Client: How does a nanobody grip a surface where acidic side chains and exposed backbone lie beside greasy helical patches? My target is a bacterial VOC domain-containing protein.

Target sequence: MKIEHIALWTKDIERLKGFYIKYFDATANLKYENKTKRFESYFLSFDSGCRLEIMQKSSIPDNKNDSIEEYIGLIHFAISVGEKGAVDSLTELLRSDGYTIISEPRTTGDGYYESVVLDPDENRIEITI

Starting nanobody: QLQLVESGGGLVQPGGSLRLSCEASGFTYSLRQIYWYRQAPGKQRELVAFILLGGLALYADSVKGRFTISRDNAKNTVYLQMNSLRPEDTAIYYCAKRLGDSRSGDKYWGKGTPVTVSS

In silico complex, binder last:
């Protein structure tokens, strides 16, 4: 068994798609639309591994999660960028483009090198080796 | 058979320029991240630059403003334009593609193209 995908609601599906394509090398499939339910989705694929499903529906209320405080449940997902220099460079580009850096690049206690950023909907992305 | 072939290396004077090419073959899909590395004699291999499928380019601090990475996806080719070359840029230059989703960092490597910056 493997995790086939993880899903996110978004306020702006085209903006979120553009973010993952630009910074994380995602590719999107053909948009799915259900006009009766006012629902849209994309699946975003990466070089390998789990896909990311992004979804928009007009009835979905704003996020009640706190982007700073941590609670029981899903906290982040991680995107591997291959090495320390790539973690540093991508984190700095995201900062200069106005994105929030929650955690600066550092070596973790388990020996990985990573930073944490927020996507446009304030989901935590761990940028790791 | 997957192949990455570097070309364009050579001998150049300080302040000169070279353009390296990395041509990929044997891939059935569009290339994603492609990396340029270099290895000077007696030193560890180091990242120089990398480029995403959409053309977003990222650089090591030591080459920012002097080197430009670019790609032509129709030709499956990635370029490294090296300007204002210095003796410390002397190295064998390798292009690489990351293998799989493993955190091991395994890469498919080209054979390298030597660059010498000397008067």
């Amino acid at each position: 068994m493997k995790i086939e995908h993880i899903a996110l609601w978004t306020k702006d599906i085209e903006r979120l798609k553009g973010f993952y394509i630009k910074y994380f090398d995602a590719t999107a499939n053909l948009k799915y639309e259900n006009k009766t339910k006012r629902f849209e989705s994309y699946f975003l694929s990466f070089d390998s591994g789990c896909r990311l499903e992004i979804m928009q529906k007009s009835s979905i209320p704003d996020n009640k999660n706190d982007s700073i405080e941590e609670y029981i449940g899903l906290i982040h997902f991680a995107i591997s960028v291959g090495e320390k220099g790539a973690v540093d460079s991508l984190t700095e580009l995201l900062r200069s483009d106005g994105y929030t850096i929650i955690s600066e690049p550092r070596t973790t206690g388990d020996g990985y090198y990573e930073s944490v950023v927020l996507d446009p909907d304030e989901n935590r992305i761990e940028i790791t080796i | 058979q997957l192949q990455l072939v570097e070309s364009g290396g050579g001998l150049v004077q300080p302040g000169g320029s070279l353009r390296l090419s990395c041509e990929a073959s044997g891939f059935t899909y569009s290339l994603r991240q492609i990396y340029w590395y270099r290895q000077a004699p007696g030193k560890q291999r180091e990242l120089v630059a990398f480029i995403l499928l959409g053309g977003l380019a990222l650089y090591a601090d030591s080459v920012k403003g002097r080197f430009t990475i670019s790609r032509d996806n129709a030709k499956n080719t990635v370029y490294l334009q090296m300007n204002s070359l210095r003796p410390e840029d002397t190295a064998i230059y390798y292009c690489a593609k990351r293998l799989g989703d493993s955190r091991s960092g395994d890469k498919y490597w080209g054979k390298g193209t030597p660059v010498t910056v000397s008067s």

Consultant: It has to compensate polar groups for the water they lose while fitting the nonpolar ones. All structures and binding changes here come from a computer model judging predicted interfaces, not from measurement. Numbering is sequential along each chain.

Client: Binder Gly100 in CDR3 grazes target Ser48. If we introduce glycine 100 to proline, should we expect improvement?

Consultant: No, expect no meaningful change. Proline only brushes target Asp47 and Ser48, apparently adding little. The starting design remains the parent sequence.

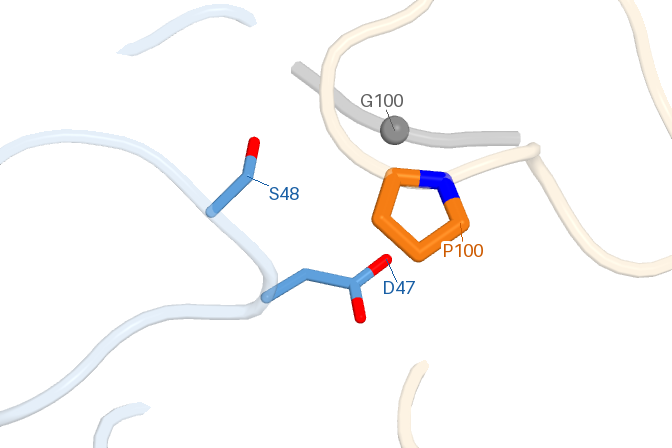
Glycine 100 to proline is shown by target Asp47 and Ser48, with the old residue gray, the new orange and the target's blue. In every panel, a dashed line is a polar contact in that particular model; the discussion ignores those that don't recur across predictions.

Client: Binder Leu58 in CDR2 rests against target Ser89, Leu90 and Leu93. Would predicted binding be weaker or stronger with leucine 58 to tryptophan?

Consultant: Much weaker, the model predicts. No reliable binding arrangement emerges; the indole may be too bulky for this helix face.

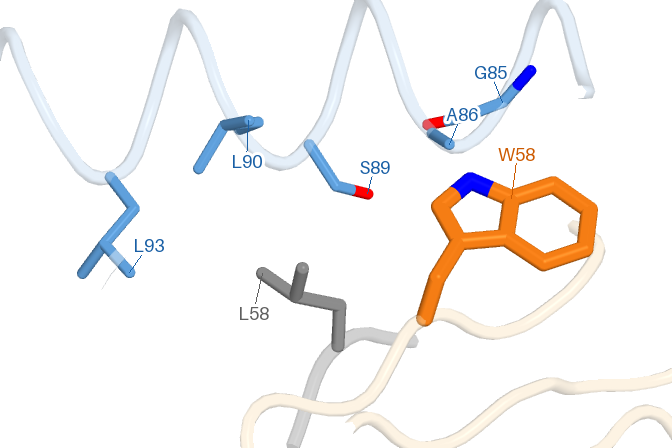
Leucine 58 to tryptophan is shown by target Ser89, Leu90 and Leu93.

Client: Take arginine 32 to leucine, leucine 52 to asparagine and arginine 103 to asparagine. In CDR1, Arg32 hydrogen-bonds to target Thr27 and the Asp25 backbone. Leu52 covers target Tyr23 and Asp25, while Arg103 reaches target Tyr112, Thr128 and Ile129. Is this mutant worse?

Consultant: Yes, it is predicted to be far worse, with no dependable placement. Losing both hydrogen bonds and nonpolar packing probably hurts, though no single replacement can be blamed.

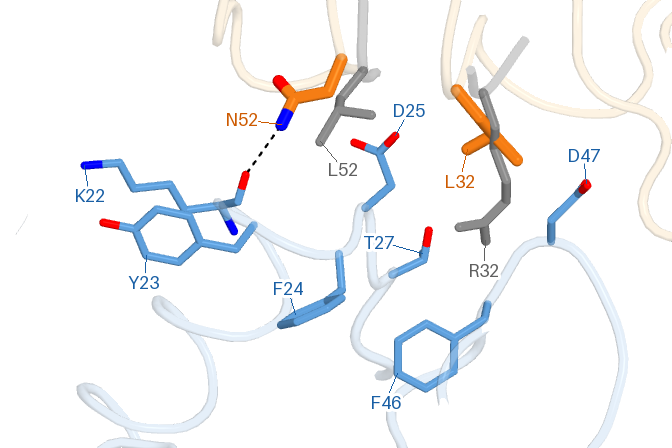
Arginine 32 to leucine and leucine 52 to asparagine appear by target Tyr23, Asp25 and Thr27.

Client: Binder Gln33 in CDR1 bonds through its backbone to target Asp25. Would glutamine 33 to methionine be a step backward?

Consultant: No, a large predicted step forward, and it joins the parent sequence. The backbone bond persists, and binder Lys107 gains one to the target's Gly82 backbone. Methionine may tolerate burial better than an amide, but its contacts don't explain the gain.

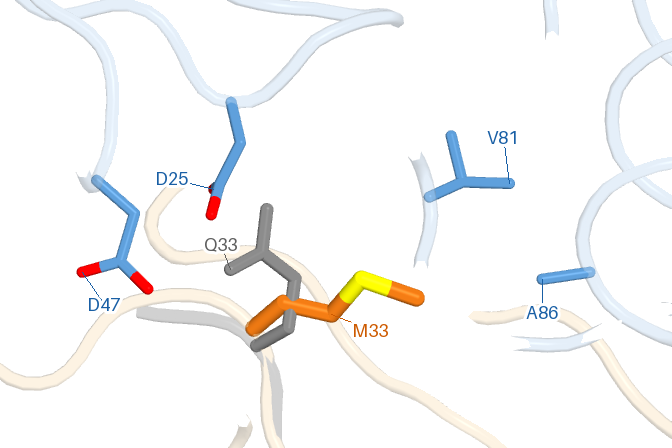
Glutamine 33 to methionine is shown by target Asp25, Val81 and Ala86.

Client: The binder's Gly100 backbone now bonds to target Ser48. Does glycine 100 to proline strengthen or weaken this modelled complex?

Consultant: Neither, in the model, so glycine stays. Proline skims target Asp47 and Ser48 without that bond, and binder Arg103 loses its salt bridge to target Glu114, seemingly at little cost.

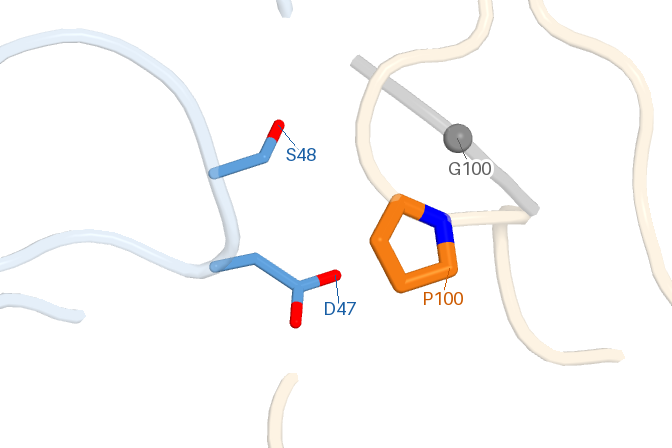
Glycine 100 to proline appears beside target Asp47 and Ser48.

Client: Binder Arg32 bonds to target Asp25, Thr27 and Ser45, Lys97 pairs with target Asp47, and Asp101 touches target Ser48. Should we expect improvement from arginine 32 to lysine, lysine 97 to glutamine and aspartate 101 to asparagine?

Consultant: No, expect a steep decline. Lys32 takes over the Asp47 salt bridge and Asn101 bonds to Ser48, but Gln97 disengages, and the hydrogen bonds from binder positions 32 and 33 vanish. Charge alone probably cannot replace arginine's branched hydrogen-bonding group, though that replacement isn't isolated.

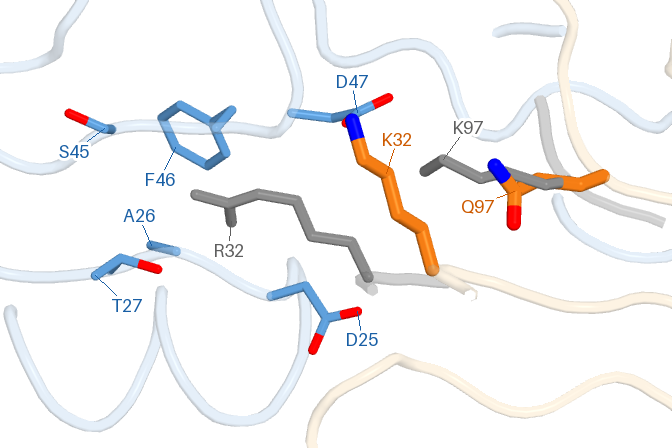
Arginine 32 to lysine and lysine 97 to glutamine appear by target Asp25, Thr27 and Asp47.

Client: Consider tyrosine 35 to phenylalanine, glycine 54 to alanine and glycine 100 to proline. Tyr35 bonds to the target's Val81 backbone, Gly54 grazes its Asp25, and Gly100 bonds to its Ser48. Is predicted binding weaker or stronger?

Consultant: Stronger, by prediction, and all three carry forward. Phe35 lies against target Glu83, Ala54 brushes target Ile21, and binder Asp101 gains a bond to Ser48. Proline alone looks neutral, so the benefit may come from position 35 or 54.

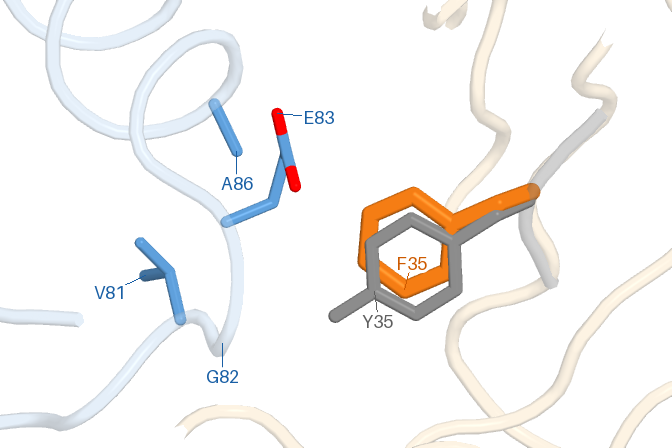
Tyrosine 35 to phenylalanine is shown by target Val81 and Glu83.

Client: Binder Phe35 meets target Glu83, and Leu58 meets target Ser89 and Leu93. Is phenylalanine 35 to tyrosine with leucine 58 to phenylalanine worse?

Consultant: Yes, predicted binding is worse. Tyr35 regains its backbone partner and Phe58 keeps leucine's neighbours, but binder Arg98 loosens its hold on target Ser80. Burying the hydroxyl or crowding the helix could be responsible.

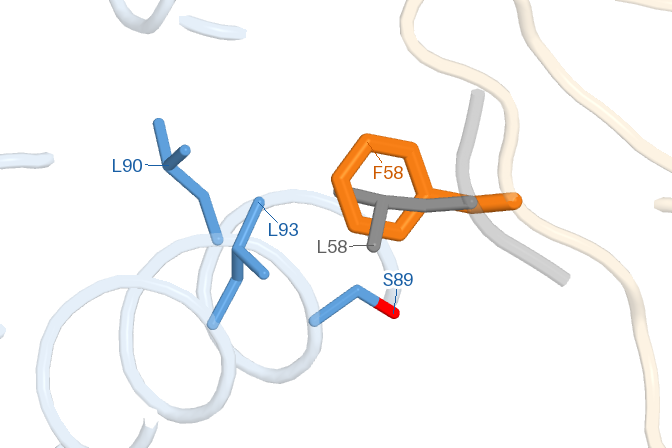
Leucine 58 to phenylalanine is shown by target Ser89, Leu90 and Leu93.

Client: In CDR3, Arg98 bonds to target Ser80 and leans on target Gly82, which binder Gly105 grazes. Would arginine 98 to asparagine with glycine 105 to alanine be a step backward?

Consultant: No, a computed step forward, giving a new parent sequence. Asn98 bonds to the target's Val81 backbone, while Ala105 stays peripheral. A short amide may suit this loop better, although alanine could also steady CDR3.

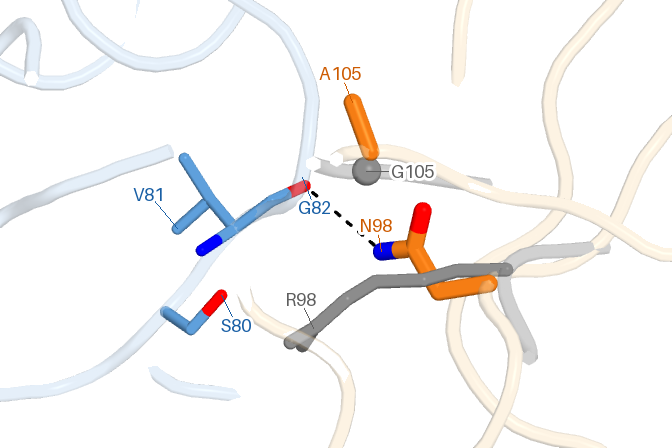
Arginine 98 to asparagine and glycine 105 to alanine appear by target Ser80, Val81 and Gly82.

Client: Binder Phe35 touches target Glu83, and Leu52 covers target Tyr23 and Asp25. Is phenylalanine 35 to tryptophan with leucine 52 to tyrosine expected to strengthen or weaken the complex?

Consultant: It weakens the modelled complex greatly. Trp35 adds target Val81 and Ala86, and Tyr52 spans target Lys22 through Asp25, yet binder Arg32, Tyr37 and Leu56 lose packing. The larger rings probably displace their neighbours.

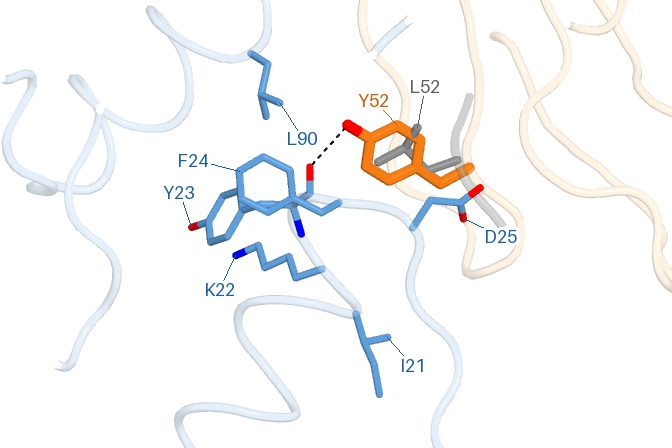
Leucine 52 to tyrosine is shown by target Lys22, Tyr23, Phe24 and Asp25.

Client: Binder Leu56 in CDR2 sits against target Tyr23 and Leu93. If we introduce leucine 56 to tyrosine, should we expect binding to improve?

Consultant: No, expect a sharp decline. Tyrosine leaves both to hydrogen-bond with target Lys22, and binder Leu58 also loses Leu93. That polar bond seems poor payment for the nonpolar cluster.

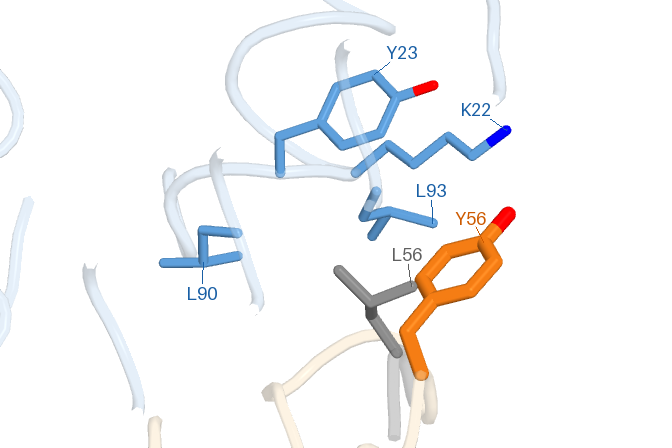
Leucine 56 to tyrosine is shown by target Lys22, Tyr23 and Leu93.

Client: Binder Tyr29 has no lasting partner, and Ser102 just reaches target Ser80. Would computed binding be weaker or stronger with tyrosine 29 to tryptophan and serine 102 to leucine?

Consultant: Probably neither; the predictions are roughly equal, so the parent sequence stands. Trp29 skims target Asp47 and Leu102 skims Ser80, presumably burying too little to matter.

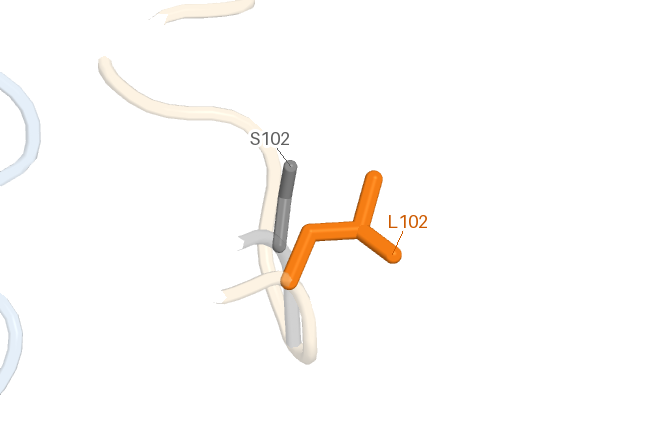
Serine 102 to leucine is shown with no target residue close enough to draw.

Client: Binder Leu52 lies over target Tyr23 and Asp25. Is the leucine 52 to arginine mutant worse?

Consultant: Yes, far worse by prediction, with no convincing docked arrangement. Despite the nearby aspartate, this spot seems to need compact nonpolar packing rather than a long cation.

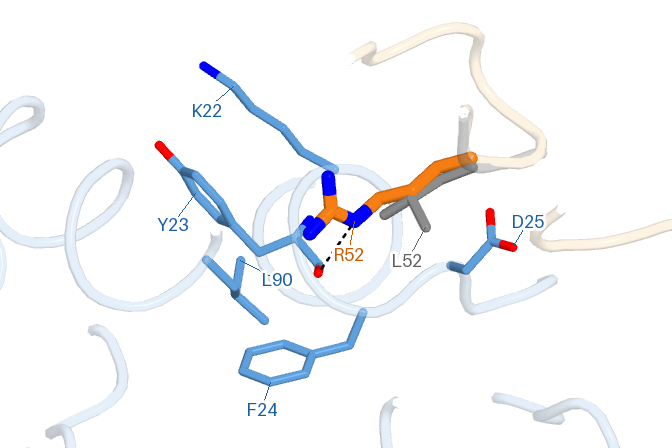
Leucine 52 to arginine is shown by target Tyr23, Asp25 and Leu90.

Client: In CDR3, Leu99 lacks a stable contact, Asp101 bonds to target Ser48, and Arg103 forms salt bridges with target Glu114 and Glu126. Would leucine 99 to asparagine, aspartate 101 to glycine and arginine 103 to serine be a step backward?

Consultant: No, the prediction is more like standing still, and none is kept. The new residues find no steady partners, though binder Pro100 engages target Asp47 and Ser48. Those salt bridges may scarcely repay the water they displace.

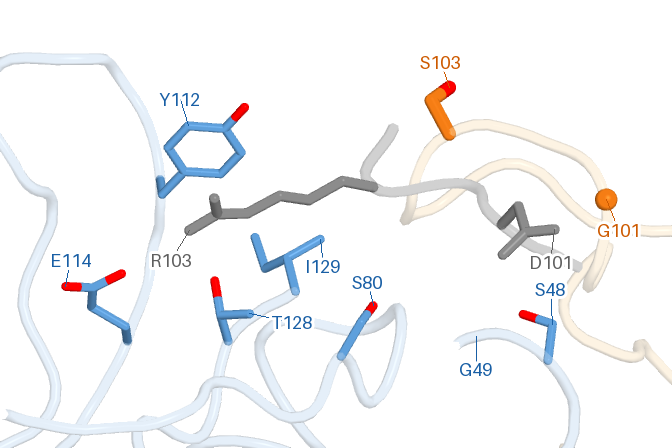
Arginine 103 to serine and aspartate 101 to glycine appear by target Ser48, Tyr112 and Glu114.

Client: Binder Ala54 and Ala105 brush target Ile21 and Gly82 respectively, while Leu56 meets target Tyr23 and Leu93. Do alanine 54 to phenylalanine, leucine 56 to glutamine and alanine 105 to asparagine strengthen or weaken the modelled complex?

Consultant: They are predicted to weaken it severely. Phe54 settles against target Ile21 and Thr27, and Asn105 remains marginal, but Gln56 loses Tyr23. That echoes tyrosine at 56, making the leucine's removal a plausible cause.

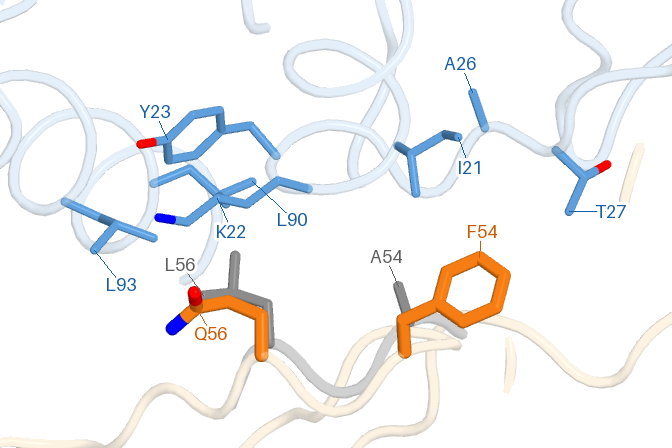
Leucine 56 to glutamine and alanine 54 to phenylalanine appear by target Ile21, Tyr23 and Leu93.

Client: Binder Arg32 bonds to target Asp25, Thr27 and Ser45, the Met33 backbone to Asp25, and Lys97 pairs with target Asp47. Should arginine 32 to asparagine, methionine 33 to aspartate and lysine 97 to leucine improve predicted binding?

Consultant: No, expect a large decline, with no trustworthy complex to inspect. Removing positive charges and adding a carboxylate near the target's aspartates probably creates repulsion.

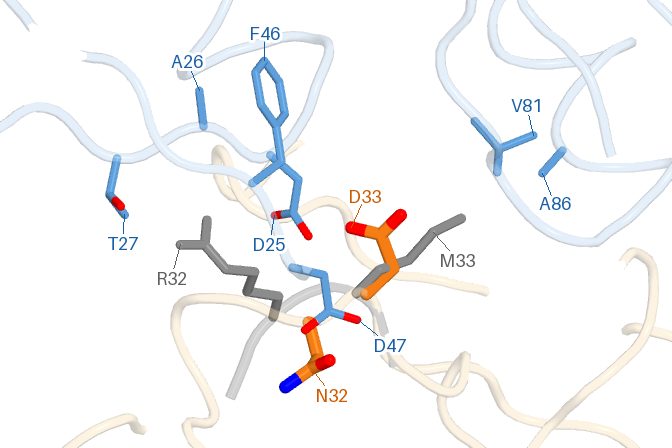
Arginine 32 to asparagine and methionine 33 to aspartate are overlaid on the parent's pose by target Asp25 and Asp47.

Client: Binder Arg32 holds that same network, Phe35 touches target Glu83, and Asn98 bonds to target Val81. Would predicted binding be weaker or stronger with arginine 32 to glycine, phenylalanine 35 to tyrosine and asparagine 98 to aspartate?

Consultant: It is expected to be much weaker, and the mutant's modelled placement is uncertain. Glycine cannot supply arginine's bonds, and aspartate's side chain cannot donate one as asparagine's does; either could contribute.

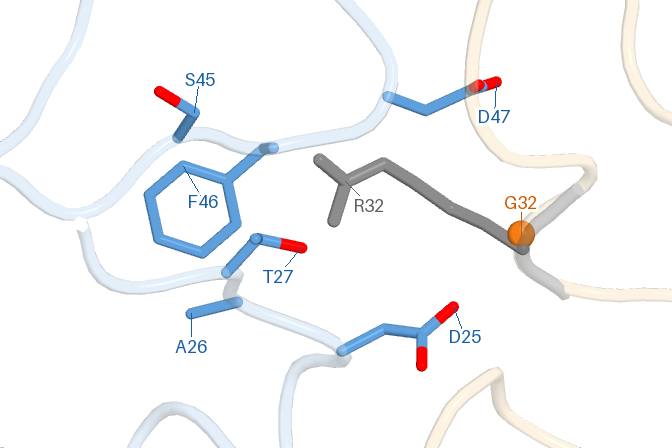
Arginine 32 to glycine is shown by target Asp25, Thr27, Ser45 and Asp47.

Client: Where does that leave the parent sequence?

Consultant: It is the best of the series, predicted to bind far better than the start, and carries Met33, Phe35, Ala54, Asn98, Pro100 and Ala105.

Final nanobody: QLQLVESGGGLVQPGGSLRLSCEASGFTYSLRMIFWYRQAPGKQRELVAFILLAGLALYADSVKGRFTISRDNAKNTVYLQMNSLRPEDTAIYYCAKNLPDSRSADKYWGKGTPVTVSS

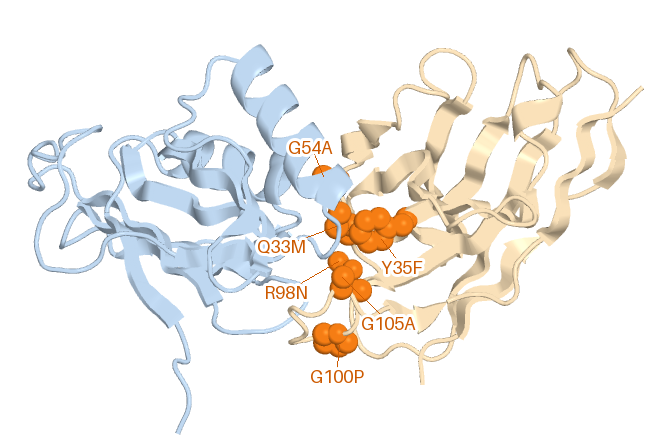
The final complex shows the target pale blue and the binder pale orange, with changed side chains as orange spheres.

Client: What does this target want from a binder?

Consultant: The predictions favor leucines at binder positions 52, 56 and 58, covering target Tyr23 and the helix bearing Leu93. Beside them, they favor binder Arg32 hydrogen-bonding around target Asp25 and Thr27, and binder Lys97 pairing with target Asp47, though that evidence comes from combined replacements. Methionine at 33 is the clearest single gain. Binder Phe35 and Asn98 appear to suit the target's loop from Val81 to Glu83, while binder positions 99 to 103 tolerate change. Avoid aromatic, polar or charged replacements for the three leucines, and be wary of extra bulk that gains contacts at its neighbours' expense.